# Fitting an antibody Fv to the helices of CnrR

A solitary valine stands among the many charged side chains of a helical site on CnrR, a nickel and cobalt resistance protein from Pseudomonadota. This site was the target for an antibody Fv. All structures and binding outcomes here were computed, and none has been measured.

Target: MMKSRTRRLSLSTLFGALLGVSVAAAWLYYSHRNEAGHGDLHEILHEAVPLDANEREILELKEDAFAQRRREIETRLRAANGKLADAIAKNPAWSPEVEAATQEVERAAGDLQRATLVHVFEMRAGLKPEHRPAYDRVLIDALRRGSQ

Starting design: VH: EVQLQQSGPELVQPGASVKISCKTSGYTFTDLNIHWVKQSHGKSLEWIGGIRAKNGRTSYKQSFKDKATLTVDKSSSTAYMELNSLTSEDSAVYYCATNEMYYWGQGTLVTVSA VL: DILLTQSPAILSVSPGERVSFSCRASQSIANSLHWFQQRINGSPRLLIEYAFLLRSGIPSRFSGSGSGTDFTLTINSVESEDIADYYCQQDLGLTRTFGSGTKLEIK

This is the structural model for those sequences.
């Protein structure tokens, strides 16, 4: 029991740290989009890693594409939350309709987290080998801050 | 949902030029990257190039740098590809597609007759 | 340019069979590999992004695996509507490359 709880807590802490970093990155992006109009992780990467013009252009294209994919997943999430709200308004119980909407929310959230993490590694792959250690330090530091 | 509507089929003579349009809707045009893809009859897909709508920056496959010119018109949310000095080898279906090719146009048939 | 080699050129299978499509990159492309389906007279349709992420609305019988240079698309149980050409595509840098494609036929 304690070993199972410890393993589950360790895995939950790892998944929570990954989810926390993804949620924190999204929250910082949304907050600064509304107030400052820029993303902190992208700015931090530019300051920590002196990118050449080609690398910068690649990352900008990857970010454009990821922004579109993220909006598509967020649209699914909002639709699932709307269906959940409608189902609760009609019958405030854990109905088949509530269960189905909840599963779609979970699917969309998981897709968002996975797509975000894959995007982080796609950006890394677009860097010259000599610039990747600085990127890795920024990424690892961000993940460790989310775990504390 | 992003939609891409391409201009209709073109029948042209060798040596001429053709300009294909790709009108977009359902997303902010200046946030799109538009790619162009060639497919000759019975052949595979071949990437021609891409353009960032925000700033007009282009990237081309080397073999198409002297063949294709990509442009955008932000006011009409439309991307264009111009093909010059047409030969029979340019007869193909040409597609536009967004970003990481999430959405595709219906294709434009270009036929270069002798 | 990064070359993508698809094999085989043609797959002929019976309905319900499991089928796999191979794509190999000439250099590492990490997970920047995407799979497309093109039915006759249709535009390409994105199936799998980043080697393994199933696009919303694509049936769960499709899956992708691999990273680096070797990638696989799998259809767990082929259906007649899966008759199509399948392409891999990479977008690691500023340029894109398609594989030559694999044609899926139903016996």
């Amino acid at each position: 029991m304690m070993k199972s709880r410890t393993r589950r807590l360790s895995l939950s802490t790892l998944f929570g740290a990954l989810l926390g970093v993804s949620v924190a990155a999204a929250w910082l992006y949304y907050s600064h989009r509304n107030e400052a109009g820029h993303g902190d992780l992208h700015e931090i990467l530019h300051e920590a890693v002196p990118l050449d013009a080609n690398e910068r252009e690649i990352l900008e294209l990857k970010e454009d594409a990821f922004a579109q994919r993220r909006r598509e997943i967020e649209t699914r999430l909002r639709a699932a939350n709307g269906k959940l709200a409608d189902a609760i308004a009609k019958n405030p119980a854990w109905s088949p309709e509530v269960e189905a909407a909840t599963q779609e929310v979970e699917r969309a959230a998981g897709d968002l987290q996975r797509a975000t993490l894959v995007h982080v590694f796609e950006m890394r792959a677009g860097l010259k080998p000599e610039h990747r250690p600085a990127y890795d330090r920024v990424l690892i530091d961000a993940l460790r801050r989310g775990s504390q | 949902e992003v939609q891409l509507q391409q201009s209709g089929p073109e029948l042209v003579q060798p040596g001429a030029s053709v300009k294909i349009s790709c009108k977009t809707s359902g997303y902010t045009f200046t946030d799109l990257n538009i790619h162009w893809v060639k497919q000759s009859h019975g052949k595979s897909l071949e990437w021609i190039g891409g353009i960032r709508a925000k700033n007009g920056r282009t990237s081309y496959k080397q073999s198409f740098k002297d063949k294709a010119t990509l442009t955008v018109d932000k006011s009409s949310s439309t991307a264009y590809m111009e093909l010059n000095s047409l030969t029979s080898e340019d007869s193909a279906v040409y597609y536009c597609a967004t970003n990481e090719m999430y959405y595709w146009g219906q294709g434009t048939l270009v036929t270069v007759s002798a | 340019d990064i070359l993508l080699t698809q094999s085989p050129a043609i797959l002929s299978v019976s309905p319900g069979e499991r089928v796999s499509f191979s794509c190999r990159a000439s250099q590492s492309i990490a997970n920047s590999l995407h799979w497309f389906q093109q039915r006759i007279n249709g535009s390409p349709r994105l199936l799998i992004e980043y080697a393994f992420l199933l696009r919303s609305g694509i049936p769960s019988r499709f899956s992708g695996s691999g990273s680096g240079t070797d990638f696989t698309l799998t259809i767990n149980s082929v259906e007649s509507e899966d008759i199509a050409d399948y392409y891999c595509q990479q977008d690691l840098g500023l340029t894109r490359t398609f594989g030559s494609g694999t044609k899926l036929e139903i016996k």

Numbering is sequential along each chain, not an antibody scheme. Binder residues carry VH or VL, and unprefixed residues belong to the target.

## Variant 1

Benchmarked against the starting design, VH p.Arg57Tyr with VL p.Leu92Phe ranked lower for predicted binding. In CDR-H2, tyrosine lay against Glu57 but could not reproduce the arginine's salt bridge, a likely cost. In CDR-L3, phenylalanine simply inherited the leucine's contact with Ala125.

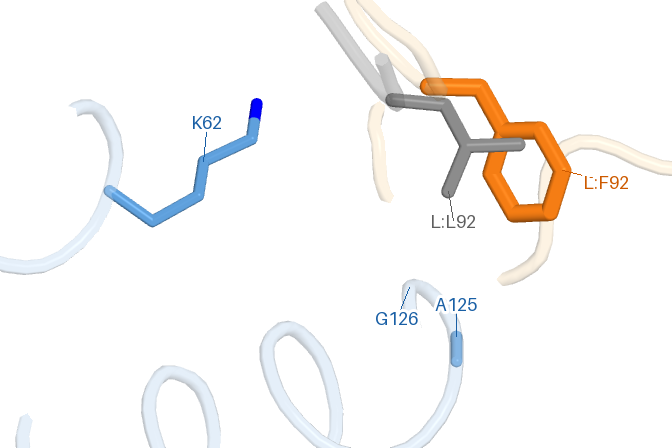
VL p.Leu92Phe near Lys62, Ala125 and Gly126, with the old side chain gray, the new one orange and target residues blue. These views use one predicted model apiece and draw its polar contacts as dashes; some don't hold up in repeat predictions, and the text doesn't count them.

## Variant 2

Calculations indicated that VH p.Asn33Ile with VL p.Gly93Asn strongly disfavored complex formation. No reliable pose emerged, so any explanation is tentative. Isoleucine cannot make the side-chain hydrogen bond that VH Asn33 offered the Leu61 backbone, and asparagine may have crowded the glycine's place beside Ile58 and Lys62.

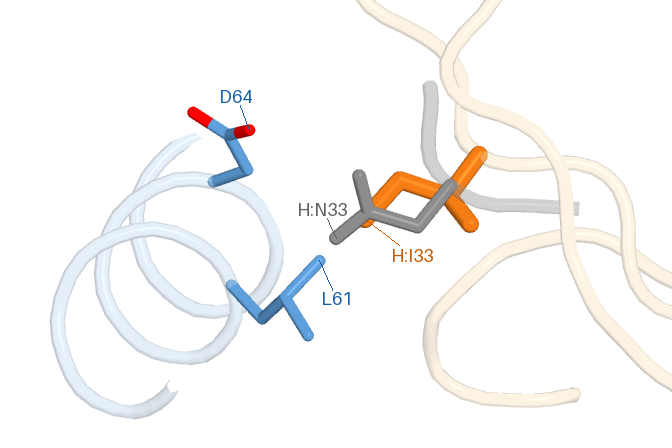
VH p.Asn33Ile with Leu61 and Asp64.

## Variant 3

Judged against the starting design, VH p.Arg52His, VH p.Thr98Met and VL p.Tyr50Thr left predicted binding about unchanged. Histidine gave up the salt bridges to Glu60 and Asp64, methionine made no lasting contact, and threonine kept Val118 but lost Glu122. New hydrogen bonds, from VH Tyr103 to Gln68 and VL Ser32 to Lys62, may have compensated.

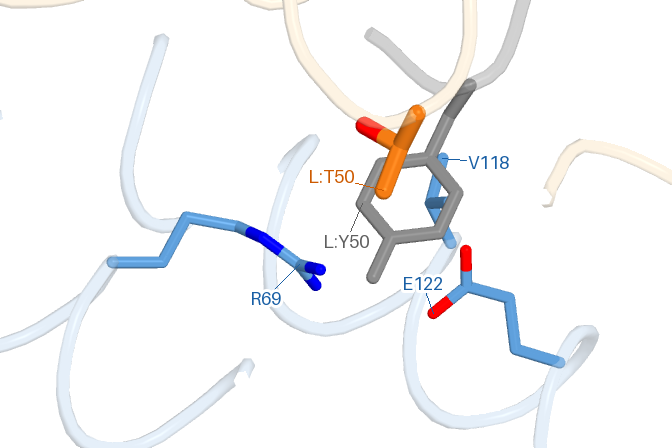
VL p.Tyr50Thr with Arg69, Val118 and Glu122.

## Variant 4

When VH p.Tyr102Asn, VL p.Ser32Lys and VL p.Leu94His were introduced, the modelled complex was far weaker. It could not be posed with confidence. VH Tyr102 had engaged Gln68 and Arg69, VL Ser32 had grazed Glu122, and VL Leu94 had covered Glu57, Ile58 and Leu61. Polar histidine may suit that largely aliphatic patch poorly, but the effects could not be separated.

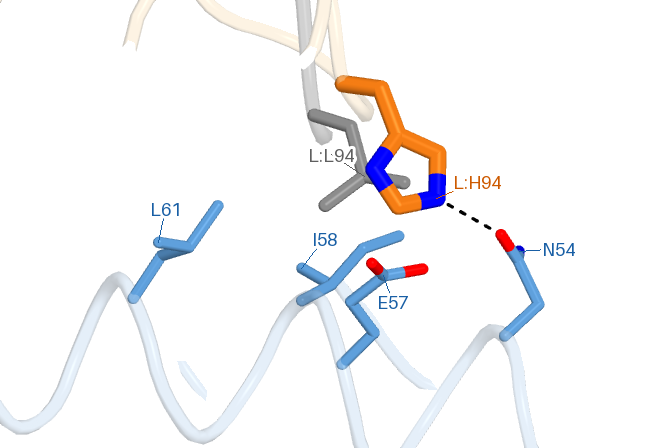
VL p.Leu94His with Glu57, Ile58 and Leu61.

## Variant 5

The variant carrying VL p.Phe52Leu and VL p.Arg96Glu ranked about level with the starting design for predicted binding. Leucine lost the ring's contact with Val118, while glutamate removed a positive charge near Lys62 without pairing with it. Relieved repulsion may have offset the lost packing.

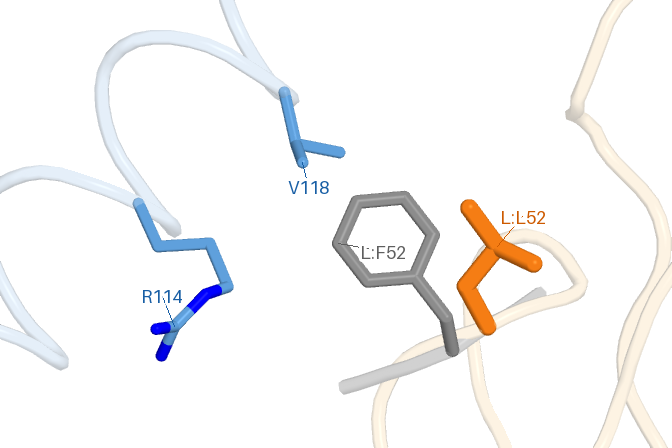
VL p.Phe52Leu with Arg114 and Val118.

## Variant 6

Calculations indicated that VL p.Ala30Ile, VL p.Leu92Tyr and VL p.Gly93Ile together disfavored complex formation. VL Ile30 reached Glu122, VL Tyr92 traded Ala125 packing for a backbone hydrogen bond to Lys62, and VL Ile93 only brushed that lysine. Meanwhile VL Tyr50 lost Glu122, suggesting that the added bulk disturbed existing contacts.

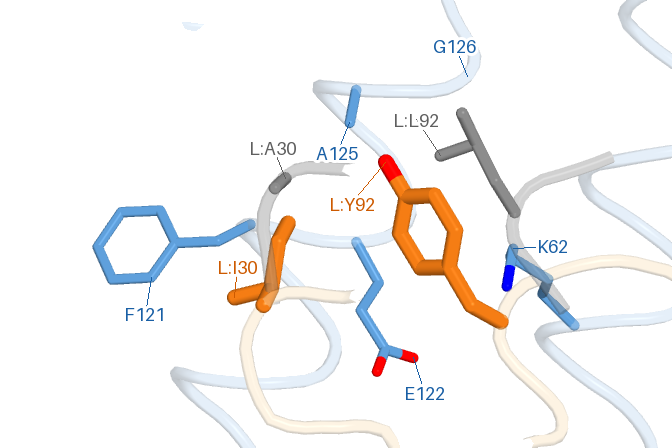
VL p.Leu92Tyr and VL p.Ala30Ile with Lys62, Glu122 and Ala125.

## Variant 7

Judged against the starting design, VH p.Asp31Phe, VH p.Tyr102Thr and VL p.Leu54Ser conferred improved predicted binding. The contacts do not explain why. Threonine surrendered the CDR-H3 tyrosine's hold on Gln68 and Arg69, phenylalanine only skimmed Asp64, and VL position 54 stayed out of contact. Removing an aspartate near Asp64 may have helped. All three were carried forward as the best design so far.

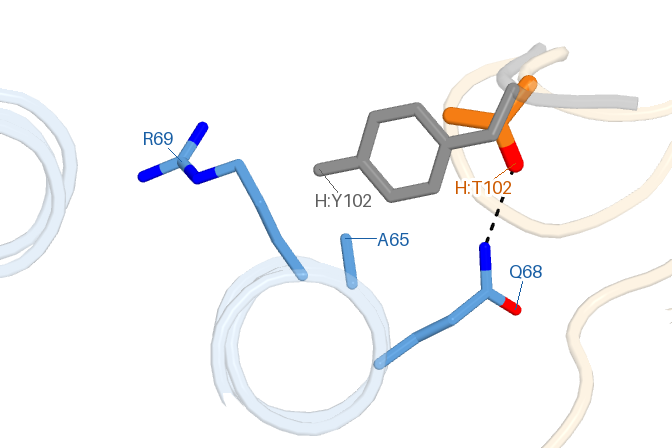
VH p.Tyr102Thr with Ala65, Gln68 and Arg69.

## Variant 8

With VH p.Asn33Thr, VH p.Asn55Ser and VH p.Asn99Thr, the predicted complex was weaker than for the best design so far. VH Thr99 kept Ala65 but lost the asparagine's packing and hydrogen bond with Gln68. VH Thr33 no longer approached Asp64, perhaps for lack of reach, and VH position 55 made no stable contact either way.

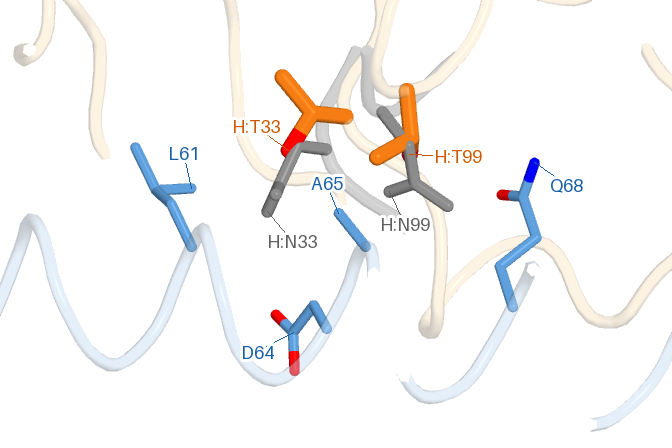
VH p.Asn99Thr and VH p.Asn33Thr with Leu61, Asp64, Ala65 and Gln68.

## Variant 9

Benchmarked against the best design so far, VH p.Leu32Phe with VH p.Asn99Thr ranked higher for predicted binding. This time VH Thr99 packed against both Ala65 and Gln68, with a backbone hydrogen bond to the latter, and VH Asn33 gained a hydrogen bond to Asp64. VH Phe32, like the leucine, scarcely met Gln68, so it may have acted by shaping CDR-H1. Threonine's fit seemed to depend on its neighbors. Both substitutions were kept.

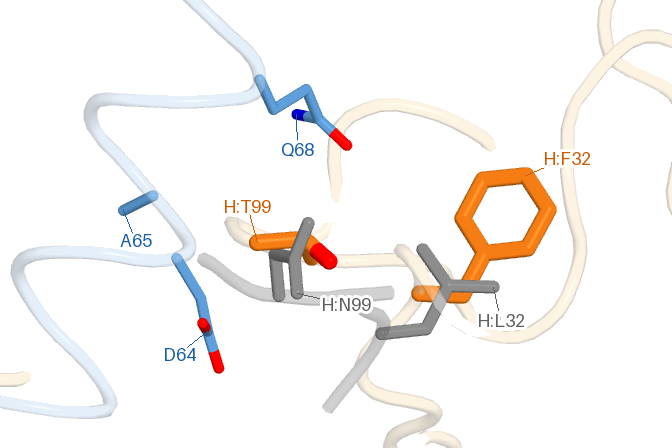
VH p.Asn99Thr and VH p.Leu32Phe with Asp64, Ala65 and Gln68.

## Variant 10

Calculations indicated that VL p.Asn31Leu favored complex formation. The CDR-L1 asparagine had only grazed Glu122, whereas leucine packed against Val118 and hydrogen-bonded to Glu122 through its backbone. Covering the valine with another aliphatic side chain plausibly explained the gain. This variant became the best design so far.

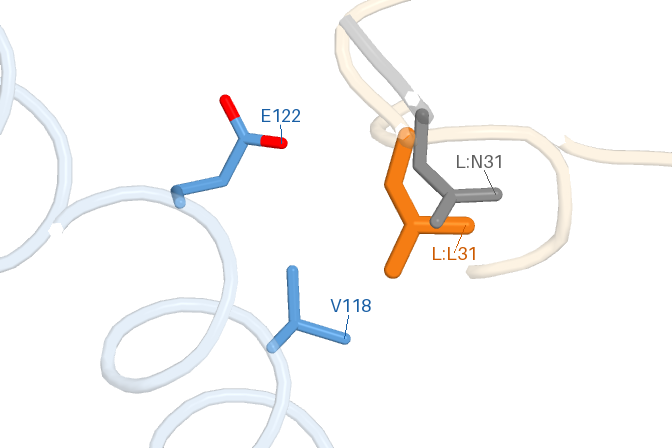
VL p.Asn31Leu with Val118 and Glu122.

## Variant 11

Judged against the best design so far, VH p.Arg57Gly, VL p.Leu31Asp and VL p.Phe52Ile greatly diminished predicted binding. None of the new residues held the target. Glycine forfeited the salt bridges to Glu57 and Glu60, and both VL substitutions withdrew packing from Val118. Aspartate was probably also unwelcome near Glu122.

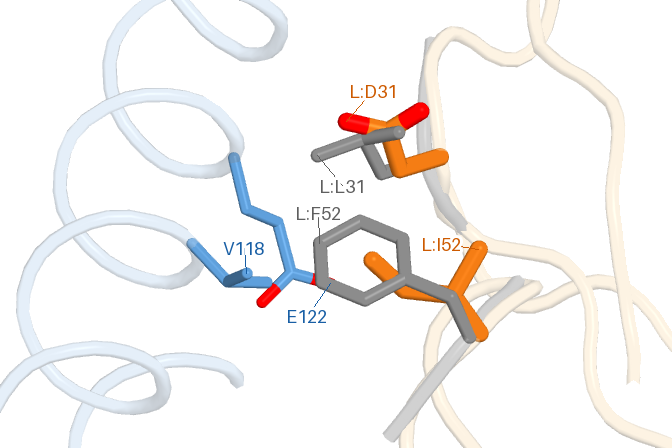
VL p.Leu31Asp and VL p.Phe52Ile with Val118 and Glu122.

## Variant 12

When VH p.Tyr27Val, VH p.Arg52Trp and VL p.Tyr50Ser were introduced, the modelled complex was weaker. Valine lost the tyrosine's hydrogen bond and packing with Arg71. Tryptophan exchanged salt bridges to Glu60 and Asp64 for contact with Leu61, and serine exchanged packing on Val118 and Glu122 for hydrogen bonds to Arg69 and Glu122. The new contacts apparently did not repay the losses.

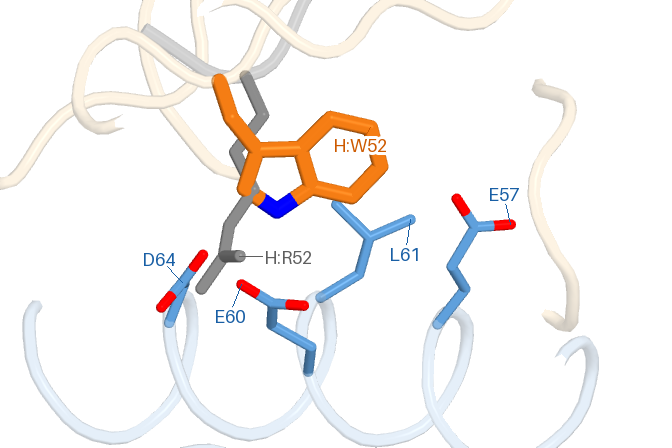
VH p.Arg52Trp with Glu60, Leu61 and Asp64.

## Variant 13

The variant with VH p.Glu100Asn and VL p.Thr95Ile ranked about equal to the best design so far for predicted binding. Asparagine rested on Ala65 just as glutamate had, and neither residue at VL position 95 engaged the target.

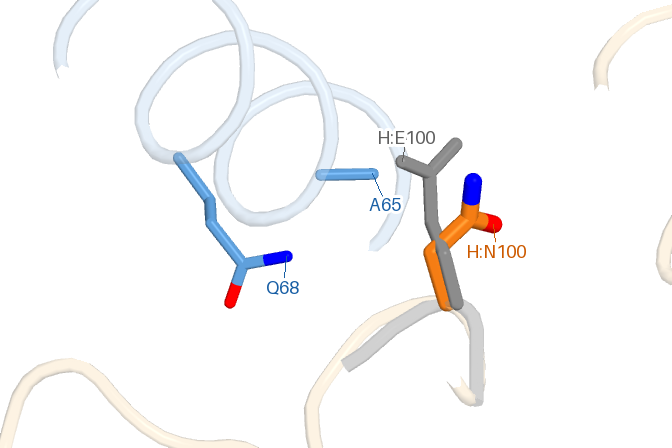
VH p.Glu100Asn with Ala65 and Gln68.

## Variant 14

Calculations indicated that VH p.Thr102Asp, VH p.Tyr103Arg and VL p.Tyr50Phe disfavored complex formation. Aspartate kept the hydrogen bond to Gln68 that threonine had by then acquired, but brought negative charge near Glu72. Arginine lost the tyrosine's hydrogen bond to Glu72 without forming a salt bridge, and VH Thr99 let go of Gln68. Phenylalanine preserved the packing on Val118 and Glu122, so CDR-H3 seemed the likelier cause.

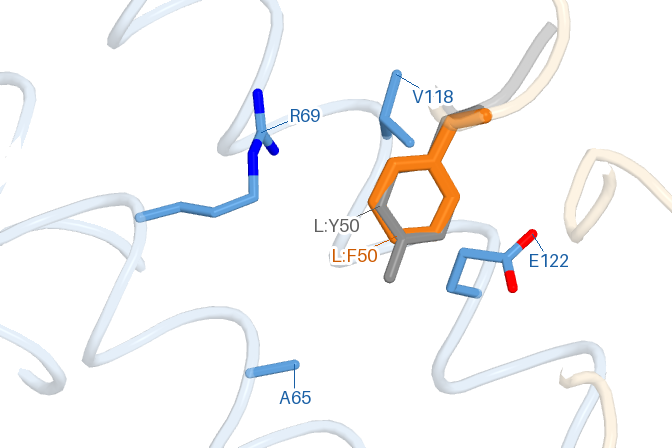
VL p.Tyr50Phe with Arg69, Val118 and Glu122.

## Variant 15

Judged against the best design so far, VH p.Thr28Pro conferred essentially no change in predicted binding. Neither residue made steady contact with the target, and CDR-H1 apparently accommodated the rigid proline.

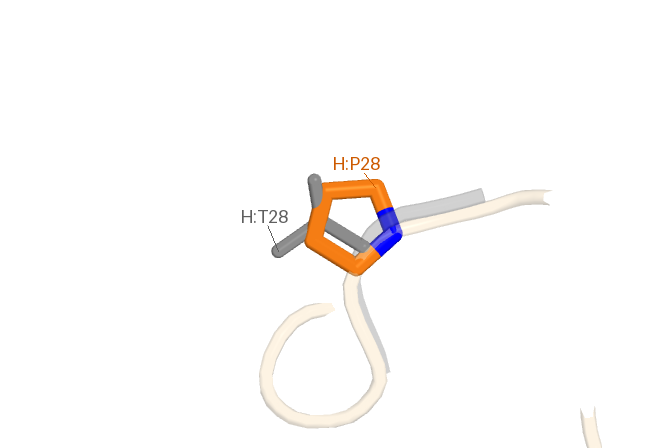
VH p.Thr28Pro, with no target residue close enough to draw.

## Variant 16

With VH p.Asn33Thr and VL p.Leu31Asn, the predicted complex was far weaker. Threonine lost the hydrogen bond to Asp64, while the return to asparagine undid the Val118 packing and the backbone bond to Glu122. The result agreed with variant 10, although both substitutions may have contributed.

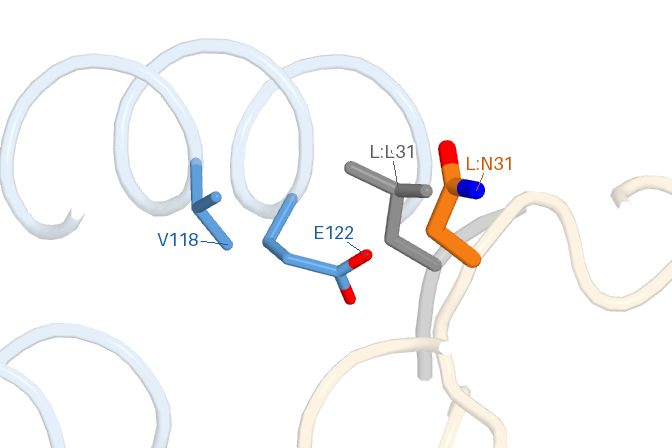
VL p.Leu31Asn with Val118 and Glu122.

## Variant 17

Benchmarked against the best design so far, VH p.Glu100Asn alone ranked about equally for predicted binding. Contact with Ala65 again persisted. The glutamate's original salt bridge to Arg69 was already absent, which may explain why its charge was dispensable.

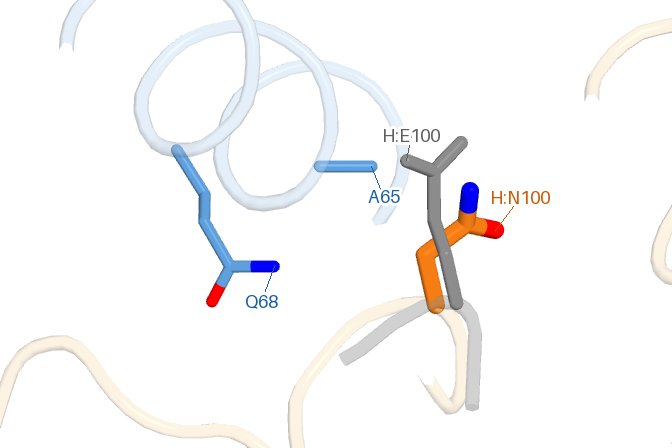
VH p.Glu100Asn on its own, with Ala65 and Gln68.

## The resulting design

Variant 10 was the best overall, with a confidently modelled interface and far better predicted binding than the start. It carried VH p.Asp31Phe, p.Leu32Phe, p.Asn99Thr and p.Tyr102Thr, together with VL p.Asn31Leu and p.Leu54Ser.

Final design: VH: EVQLQQSGPELVQPGASVKISCKTSGYTFTFFNIHWVKQSHGKSLEWIGGIRAKNGRTSYKQSFKDKATLTVDKSSSTAYMELNSLTSEDSAVYYCATTEMTYWGQGTLVTVSA VL: DILLTQSPAILSVSPGERVSFSCRASQSIALSLHWFQQRINGSPRLLIEYAFLSRSGIPSRFSGSGSGTDFTLTINSVESEDIADYYCQQDLGLTRTFGSGTKLEIK

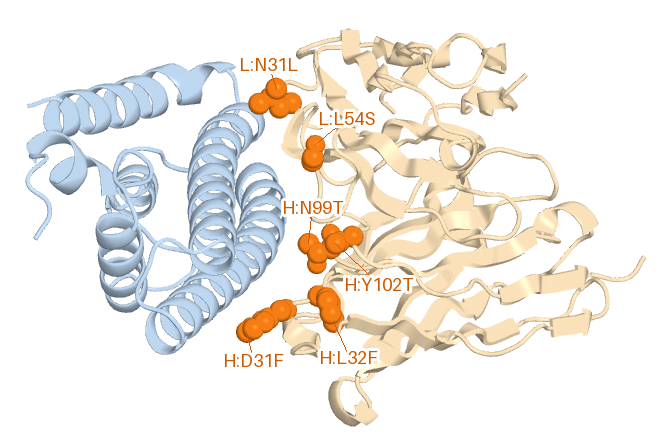
The whole final complex, with the target pale blue, the binder pale orange and side chains that differ from the start as orange spheres.

## What the target wants

The predictions favored hydrophobic cover on Val118, supplied by VL Leu31, Tyr50, Phe52 and Leu53. Only the leucine at VL position 31 had its benefit shown in isolation.

The acidic stretch of Glu57, Glu60 and Asp64 was met by VH Arg52 and Arg57 and the amide of VH Asn33. Every variant replacing VH Asn33 or Arg57 fared worse, though always alongside other substitutions. Further along, the favored model placed threonines at VH 99 and 102 against Gln68, and aromatics at VH 27 and 31 against Arg71. VH Tyr103 and VL Arg55 held Glu72, VL Glu49 paired with Arg69, and VL Leu92 and Leu94 covered Ala125 and Ile58 respectively.

VH positions 28 and 100 tolerated the substitutions tried. With the caution that most changes came in groups, the predictions argued against stripping cover from Val118, adding acids near Glu72 or Glu122, and putting bulkier residues at VL positions 92 and 93.